# Mutating an antibody Fv against cysteine dioxygenase

The target was a bacterial cysteine dioxygenase: MIQKAASALITWARQRKPDFVVGGVEQPYLLRWFLIPRNPVFNVYLHCFLRDDDDRALHDHPWPWCSILLSGGYIEHTIAAGGIHRRRERSAPSIKLSGPRRAHRIELLKIRDFVASQPGNDTPISCWTLFITGPRLRTWGFHCPERGWVDWREFTDPNDKGMTGPGCGDQSAERQA

The starting Fv, its heavy (H:) and light (L:) chains each numbered sequentially, was: VH: QVQLVQSGAEVKKPGSSVKVSCKASGGLLLEFKVSWVRQAPGQGLEWMGWIFHLLRKENYAQKFQGRVIITADESSNTAYMELNSLKSEDTAVYYCAKNAFLRDKDGSGSHAYALGIWGQGTMVTVSS VL: DIVLTQTPLSLPVSLGDQASISCRSSQSLLDKNGNTYLHWYLQKPGQSPKLLIYKVSNRFSGVPDRFSGSGSGTDFTLKISRVEAEDLGVYFCSQKLDEERITFGAGTKLELK

A model of the two together, with the target as the first chain:
Amino acid sequence: MIQKAASALITWARQRKPDFVVGGVEQPYLLRWFLIPRNPVFNVYLHCFLRDDDDRALHDHPWPWCSILLSGGYIEHTIAAGGIHRRRERSAPSIKLSGPRRAHRIELLKIRDFVASQPGNDTPISCWTLFITGPRLRTWGFHCPERGWVDWREFTDPNDKGMTGPGCGDQSAERQA
Amino acid sequence: QVQLVQSGAEVKKPGSSVKVSCKASGGLLLEFKVSWVRQAPGQGLEWMGWIFHLLRKENYAQKFQGRVIITADESSNTAYMELNSLKSEDTAVYYCAKNAFLRDKDGSGSHAYALGIWGQGTMVTVSS
Amino acid sequence: DIVLTQTPLSLPVSLGDQASISCRSSQSLLDKNGNTYLHWYLQKPGQSPKLLIYKVSNRFSGVPDRFSGSGSGTDFTLKISRVEAEDLGVYFCSQKLDEERITFGAGTKLELK
Repeated sequence: MIQKAASALITWARQRKPDFVVGGVEQPYLLRWFLIPRNPVFNVYLHCFLRDDDDRALHDHPWPWCSILLSGGYIEHTIAAGGIHRRRERSAPSIKLSGPRRAHRIELLKIRDFVASQPGNDTPISCWTLFITGPRLRTWGFHCPERGWVDWREFTDPNDKGMTGPGCGDQSAERQA
Repeated sequence: QVQLVQSGAEVKKPGSSVKVSCKASGGLLLEFKVSWVRQAPGQGLEWMGWIFHLLRKENYAQKFQGRVIITADESSNTAYMELNSLKSEDTAVYYCAKNAFLRDKDGSGSHAYALGIWGQGTMVTVSS
Repeated sequence: DIVLTQTPLSLPVSLGDQASISCRSSQSLLDKNGNTYLHWYLQKPGQSPKLLIYKVSNRFSGVPDRFSGSGSGTDFTLKISRVEAEDLGVYFCSQKLDEERITFGAGTKLELK
């Protein structure tokens, strides 16, 4: 049963330190376990998302990929032809295949808190995926609304474990004013 | 909603150890940081350390380094704080608390190191 | 370690008064990412502390708008626009800057005159 295999894999991962932590120890966002030894051709990761993708821009990838949603859910944000912003809810189990150039960002589903009026303080529900990648074909980056595509090294701070950087550049004229 | 329920009060002799438990419900304890904070009678708050079990990371206040051990058990969804070599000045209420992931006004979320959910506290009395 | 100094240690008020509590840090709390992890808690008698304000000025879930926080660098202030009976208790500031370690101020007791 696919559900039993997913639960077993997640249980196994919870008993082991992740091999890599995107966002660093201080601001963890995506936890990664290597299910096979890393290599330049084909990789299989188990991922746990603890928070949303950075909502400043959609991102693409350096390789083609397949994501199998094992637990939890998310809203996937994309830009379709004609500049149309699309939202698609995905829940376990589901599968997605993608080429490297398609941009998206992930917003986790949340447990609502109806006691407070402040939006955005709902608790994220962690999301587990099996993530399969092909060979690296390009560098990756972020699709900024005004600047266009920005390399991840320019968008993030590669020297900062918290992954904070200038983003799409300085703030917009409205935000700077 | 996450809730934290702690073990009951304890009376200990000097030189012994105490292990206080903190059971989570409404969420998986291993997926968030749990801090331990104590408060001696009539005094302020003193942070002891935290554990983020999913990352296999712990951090301890310098004052307690070597005397405190913070652990977690995923199967029971419970964190533990063990304090060794007890002295009378260790008499205090011991709290566990969840470190909050919080969004600010610009919509960005972060692990803010704010303690948003607290256990009820466990009184530990050290007397001969 | 970073020391947080709260003033006053005791603040007698009448109900309906405006109250102001100061928290001063021994060094700037502005981190390399532009964040300031300065938080405020209220502990009522016989209860666990409760988070009021996080990251200087953000009200936590369920906190009334009569509470506000401000400040930057080393100097921070919690204000209560009109004190109510339920606001009485001890207020603590806390911080995180280095090595993911948390420290607390000594507390300010808000009490009736």

Every structure and binding outcome here is a prediction from a modelled interface, not a measurement.

1. We begin with H:phenylalanine 101 to tyrosine and H:serine 110 to proline, both in CDR-H3. H:Phe101 lay against target Arg51 and Pro124, while H:Ser110 grazed Gln27. According to the prediction, this variant bound better than the start, and it became the baseline. The tyrosine kept both partners, the proline met Asp52, and the pose shifted, bringing H:Glu31 and H:Phe52 onto Leu50. Proline may have stiffened the loop, but we cannot separate the two mutations.

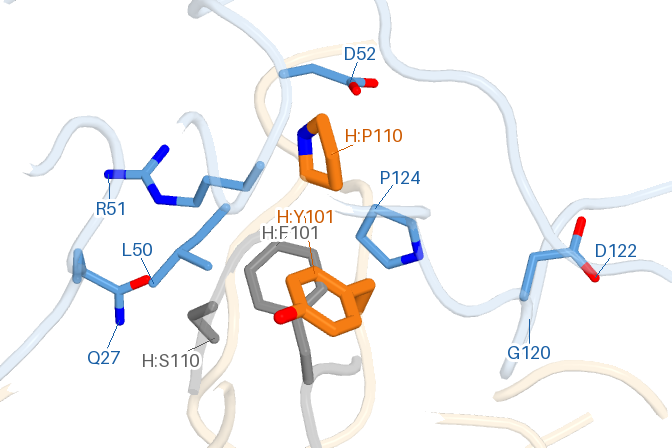
H:Phe101 to tyrosine and H:Ser110 to proline near target Arg51, Asp52 and Pro124, with old side chains gray, new ones orange and target residues blue. Throughout, dashed lines are the polar contacts of just the one model drawn; the text goes by what most predictions agree on, which may be fewer bonds.

2. Next came H:arginine 103 to lysine and H:isoleucine 117 to valine. The arginine formed salt bridges with target Asp52 and Asp55; the isoleucine brushed Asn121. As modelled, this variant may well bind as tightly as the baseline, which stayed in place. Lysine held only the Asp55 bridge, and valine rested on Asp113. Keeping a positive charge beside the aspartates was perhaps enough.

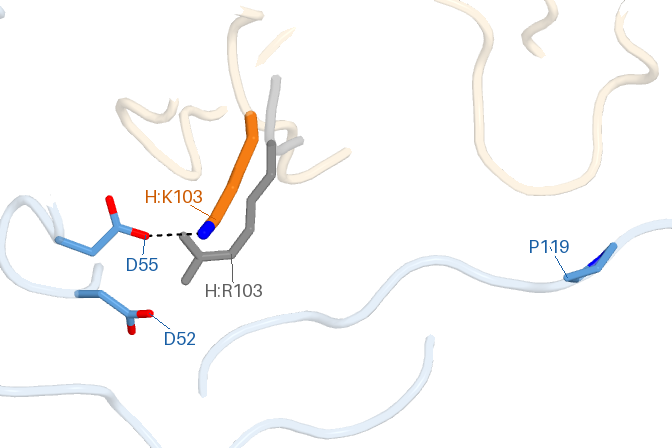
H:Arg103 to lysine beside target Asp52 and Asp55.

3. This variant combined H:leucine 54 to aspartate with H:isoleucine 117 to threonine. The leucine, in CDR-H2, sat against target Arg14 and Leu31, and the isoleucine skimmed Asn121. The predicted consequence was a large loss of binding. No reliable pose emerged, so we have no new contacts to read. Burying a charge against Leu31 was plausibly costly, even with an arginine nearby.

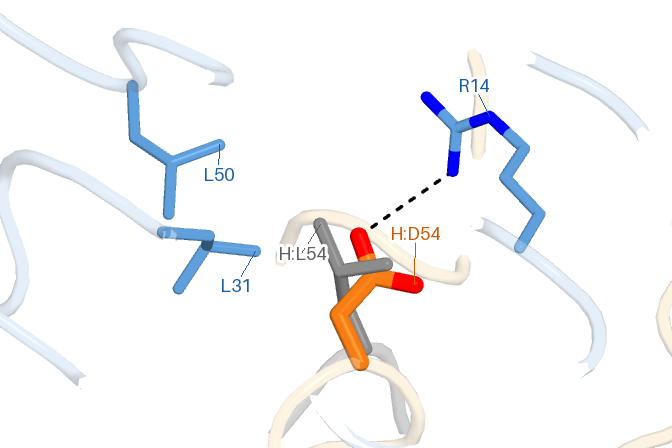
H:Leu54 to aspartate near target Arg14, Leu31 and Leu50.

4. Now take H:tyrosine 101 to aspartate with H:glycine 116 to leucine. The tyrosine leaned on target Arg51 and Pro124, whereas the glycine had no lasting contact. One would expect this variant to bind more weakly than the baseline. The pose moved, aspartate only grazed Gly120, Asn121 and Pro124, and leucine found no steady partner. The ring's broad surface probably offered more than a small acid could.

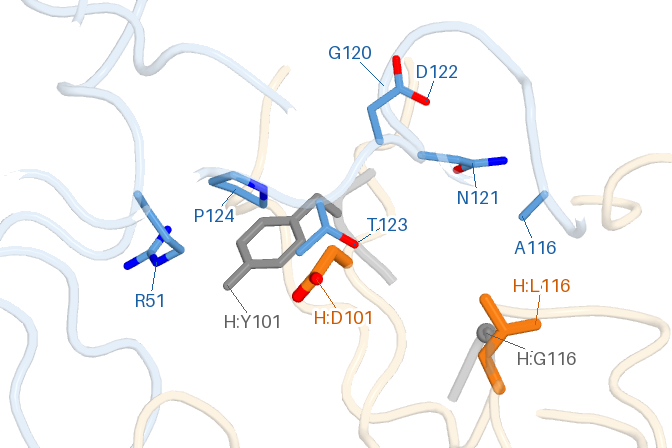
H:Tyr101 to aspartate and H:Gly116 to leucine near target Arg51, Asn121 and Pro124.

5. The next mutations were H:leucine 55 to phenylalanine and L:asparagine 35 to tryptophan. The leucine nestled among target Val21, Val25, Pro28 and Leu31; the asparagine, in CDR-L1, hardly reached Thr164. This was predicted to be a far poorer binder than the baseline. Phenylalanine kept the same neighbours and tryptophan reached Ser172 and Gln176, but the pose shifted. Either bulky ring might have forced that move; the contacts alone do not explain the loss.

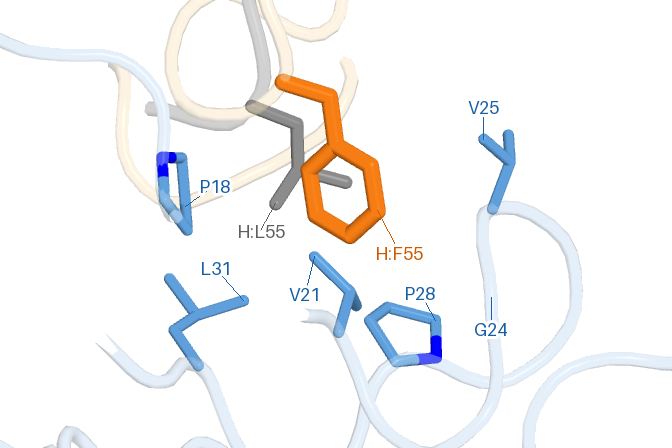
H:Leu55 to phenylalanine among target Val21, Val25, Pro28 and Leu31.

6. H:leucine 55 to glutamine came with H:glycine 107 to arginine. The leucine occupied that same hydrophobic patch, and the glycine lightly touched target Asp55. In the model, this variant behaved as a severely compromised binder, with no dependable pose. A polar amide would suit the patch poorly, though replacing glycine could also have strained CDR-H3.

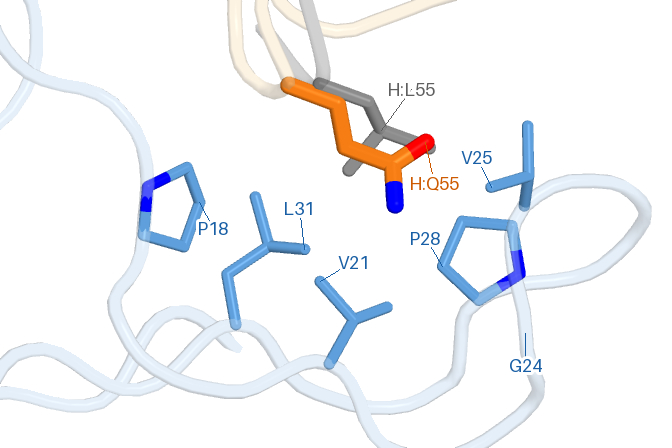
H:Leu55 to glutamine among target Val21, Val25, Pro28 and Leu31.

7. We turn to H:glutamate 31 to tyrosine and L:asparagine 35 to histidine. The glutamate, in CDR-H1, made a salt bridge with target Arg14, hydrogen-bonded to Ser126 and touched Leu50. The asparagine grazed Thr164. The prediction had this variant binding worse than the baseline. Tyrosine spread over Cys48, Leu50, Ser126 and Trp128, hydrogen-bonding to the last, and histidine bonded to the Gly165 backbone. These additions apparently did not repay the lost charge pair, even though H:Glu74 now bridged to Arg14.

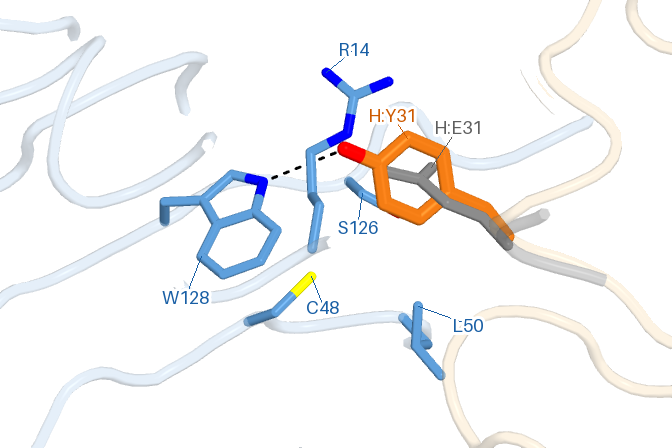
H:Glu31 to tyrosine near target Arg14, Ser126 and Trp128.

8. Within CDR-H2 came H:phenylalanine 52 to methionine and H:arginine 56 to isoleucine. The ring covered target Pro28 and Leu50, while the arginine hydrogen-bonded to the Arg14 backbone and lay along Lys17. This variant was predicted to bind less tightly than the baseline. Methionine touched Val25 instead, and isoleucine met Arg16 and Lys17. Losing either the ring's packing or the hydrogen bond could account for the result.

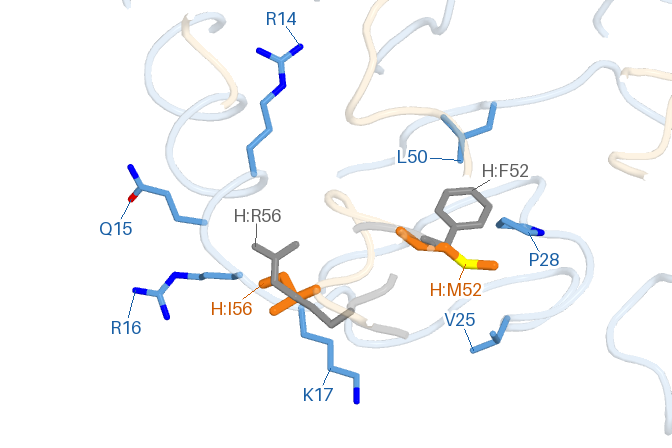
H:Phe52 to methionine and H:Arg56 to isoleucine near target Arg14, Lys17 and Pro28.

9. This variant carried H:serine 108 to glutamate and L:phenylalanine 60 to glutamine. The serine touched target Arg56, and the phenylalanine, in CDR-L2, rested on Asn121. For complex formation, the computed effect was a large loss. Glutamate touched target Arg56 without forming a salt bridge, and glutamine scarcely reached Asn121. The ring may have been missed, or the new acid repelled by the target's nearby aspartates.

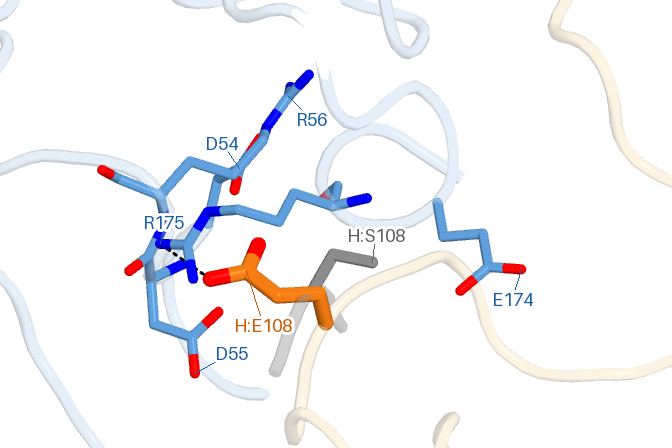
H:Ser108 to glutamate near target Asp54, Asp55 and Arg56.

10. H:glutamate 31 to tyrosine returned, now with H:leucine 55 to threonine. The glutamate engaged target Arg14, Leu50 and Ser126, and the leucine filled the hydrophobic patch. We would expect weaker binding than from the baseline. Tyrosine again bonded to Trp128, but threonine retained only Leu31, presumably being too short to span the patch. The pose also shifted, and H:Arg103 lost its salt bridges.

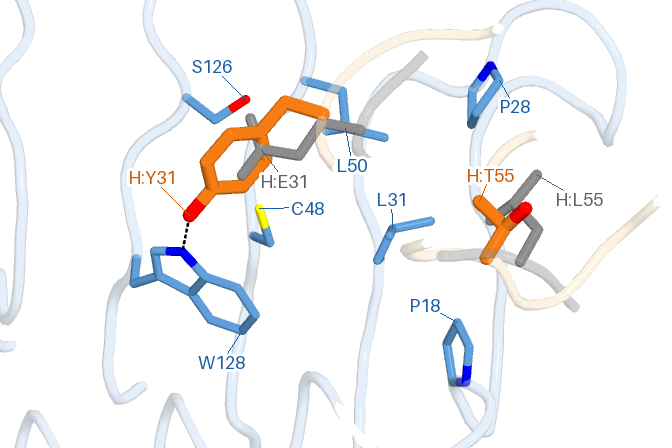
H:Glu31 to tyrosine and H:Leu55 to threonine near target Pro28, Leu31 and Trp128.

11. Then came H:leucine 30 to lysine and H:tyrosine 101 to valine. The leucine just brushed target Arg14; the tyrosine lay on Arg51 and Pro124. The variant was computed to be a much poorer binder than the baseline. The model could not place it with confidence. Lysine may have repelled Arg14, and valine, like aspartate earlier, lacked the ring's reach.

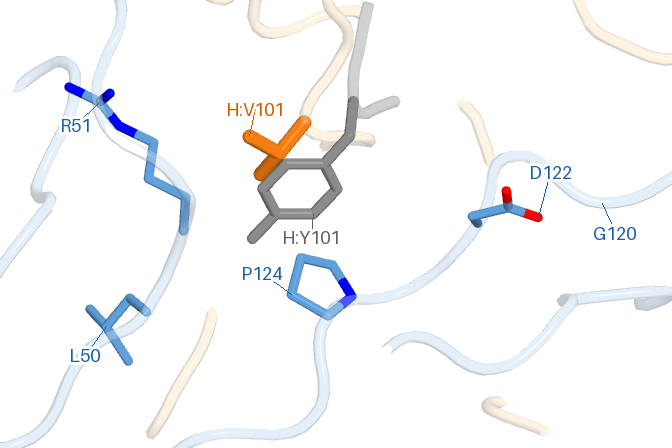
H:Tyr101 to valine near target Arg51 and Pro124.

12. Consider H:glutamate 31 to proline with L:phenylalanine 60 to leucine. The glutamate held target Arg14 and Ser126, and the phenylalanine sat on Asn121. As modelled, the variant behaved as a badly weakened binder. Proline only skimmed Leu50 and Ser126, and leucine met Gln118 instead of Asn121. Both positions had also changed in earlier losing variants, suggesting that charge and ring each mattered, though neither was tested alone.

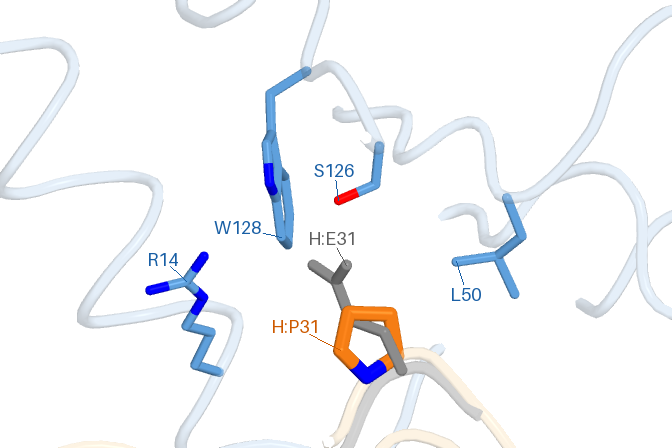
H:Glu31 to proline near target Arg14, Leu50 and Ser126.

13. This variant joined H:glycine 26 to phenylalanine with H:leucine 55 to proline. The glycine barely met target Ile111, while the leucine spanned Val21, Val25, Pro28 and Leu31. According to the prediction, it bound far worse than the baseline. No trustworthy pose was found. Proline could have bent CDR-H2 away from the patch, or the new ring could have crowded CDR-H1.

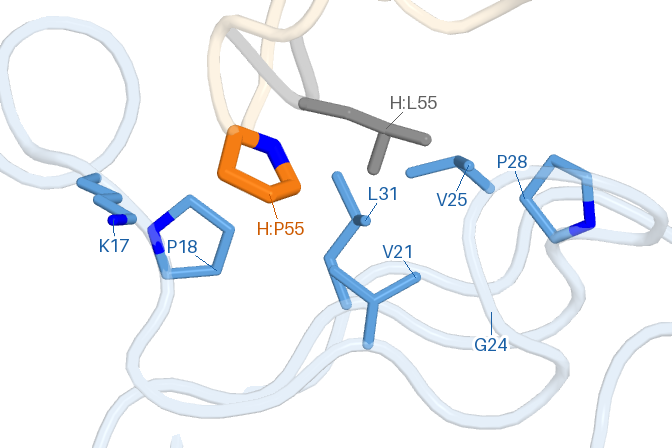
H:Leu55 to proline among target Val21, Val25, Pro28 and Leu31.

14. Next were H:leucine 54 to lysine and H:alanine 112 to valine. The leucine contacted target Arg14 and Leu31, and the alanine's backbone hydrogen-bonded to Gln27. This variant was expected to bind far less tightly than the baseline. Again there was no credible pose. With either charge at H:54 accompanying a large loss, I infer a preference for a nonpolar side chain, although the partner mutations may have contributed.

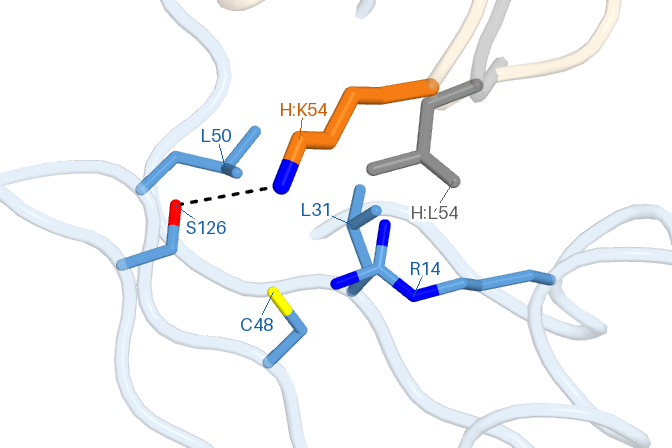
H:Leu54 to lysine near target Arg14 and Leu31.

15. On the light chain came L:asparagine 33 to histidine and L:glutamate 100 to phenylalanine. The asparagine grazed target Asp157, Thr164 and Gly165; the glutamate sat against the like-charged Glu26. The predicted effect on binding was essentially nil, and the baseline stood. Histidine brushed Thr164, and phenylalanine hardly touched Glu26. Any relief from repulsion was perhaps offset by lost packing.

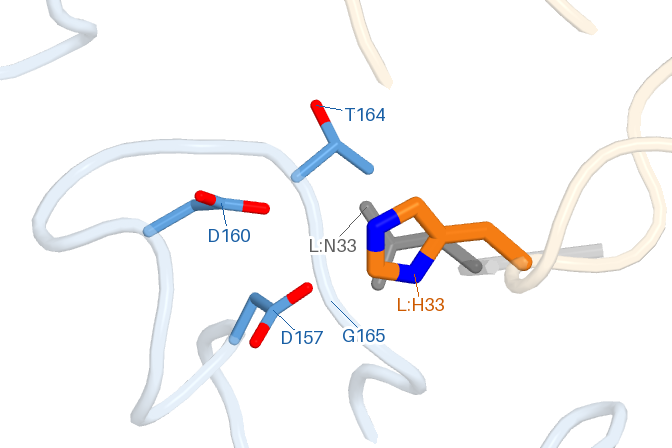
L:Asn33 to histidine near target Asp157, Thr164 and Gly165.

16. At the base of CDR-H3 came H:lysine 98 to phenylalanine and H:alanine 100 to asparagine. The old residues only skimmed target Thr123 and Asn121, respectively. One would expect this variant to bind much more weakly than the baseline. It gave no reliable pose. Such faint contacts cannot explain that, so these residues may have supported the loop's shape.

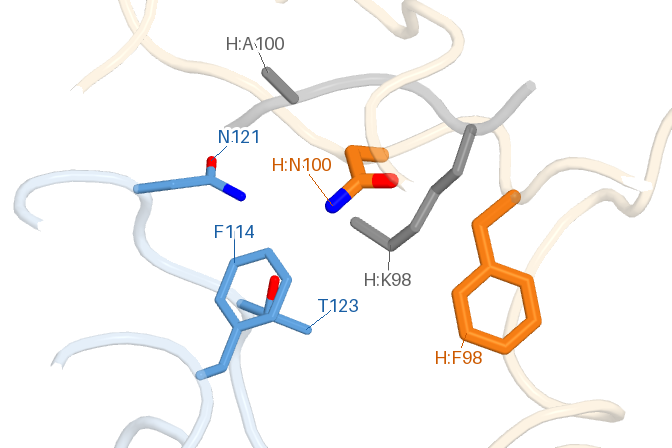
H:Lys98 to phenylalanine and H:Ala100 to asparagine near target Phe114, Asn121 and Thr123.

17. Here the mutations were H:histidine 111 to tyrosine and L:glutamate 99 to tyrosine. The histidine lightly touched target Gln27 and Arg51, and the glutamate, in CDR-L3, grazed Glu26. By the prediction, this was likely a better binder than the baseline, and it replaced it. In a shifted pose, H:Tyr111 lay against Arg51 and Asp52, hydrogen-bonding to the aspartate's side chain and backbone, while L:Tyr99 rested on Glu26. The longer reach of one tyrosine and the removal of a like charge by the other could both have helped.

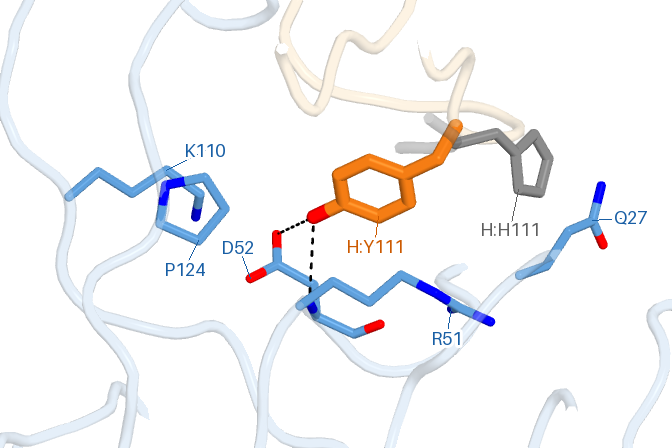
H:His111 to tyrosine near target Gln27, Arg51 and Asp52.

Variant 17 was the best overall, with a confidently modelled interface and far better predicted binding than the start. It carried H:Tyr101, H:Pro110, H:Tyr111 and L:Tyr99: VH: QVQLVQSGAEVKKPGSSVKVSCKASGGLLLEFKVSWVRQAPGQGLEWMGWIFHLLRKENYAQKFQGRVIITADESSNTAYMELNSLKSEDTAVYYCAKNAYLRDKDGSGPYAYALGIWGQGTMVTVSS VL: DIVLTQTPLSLPVSLGDQASISCRSSQSLLDKNGNTYLHWYLQKPGQSPKLLIYKVSNRFSGVPDRFSGSGSGTDFTLKISRVEAEDLGVYFCSQKLDYERITFGAGTKLELK

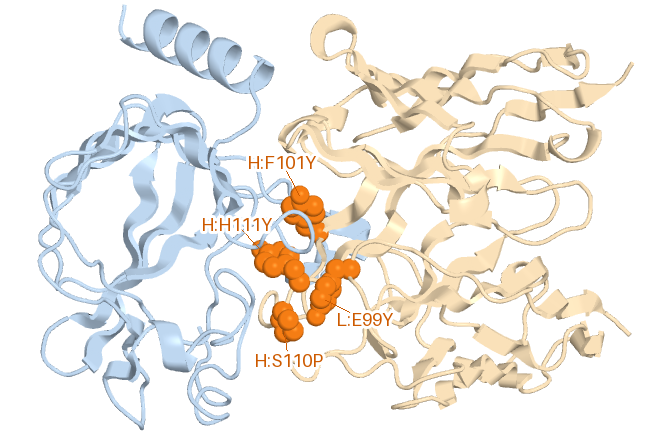
The whole final complex, with the target pale blue, the binder pale orange and side chains that differ from the start as orange spheres.

So what did this target want? Bearing in mind that mutations came in pairs, the predictions favored leucines at H:54 and H:55 against the hydrophobic patch around target Leu31, flanked by H:Phe52 on Pro28 and H:Arg56 bonding to the Arg14 backbone. They favored an acid at H:31 for Arg14, and arginine or lysine at H:103 for the aspartates. Rings suited the rest: tyrosines at H:101 and H:111 around Arg51, alongside H:Pro110, with L:Tyr99 on Glu26 and L:Phe60 on Asn121. They argued against charge at H:54, against polar, bulkier or proline replacements at H:55, against giving up the H:101 ring or the H:31 acid, and against disturbing H:Lys98 and H:Ala100 together.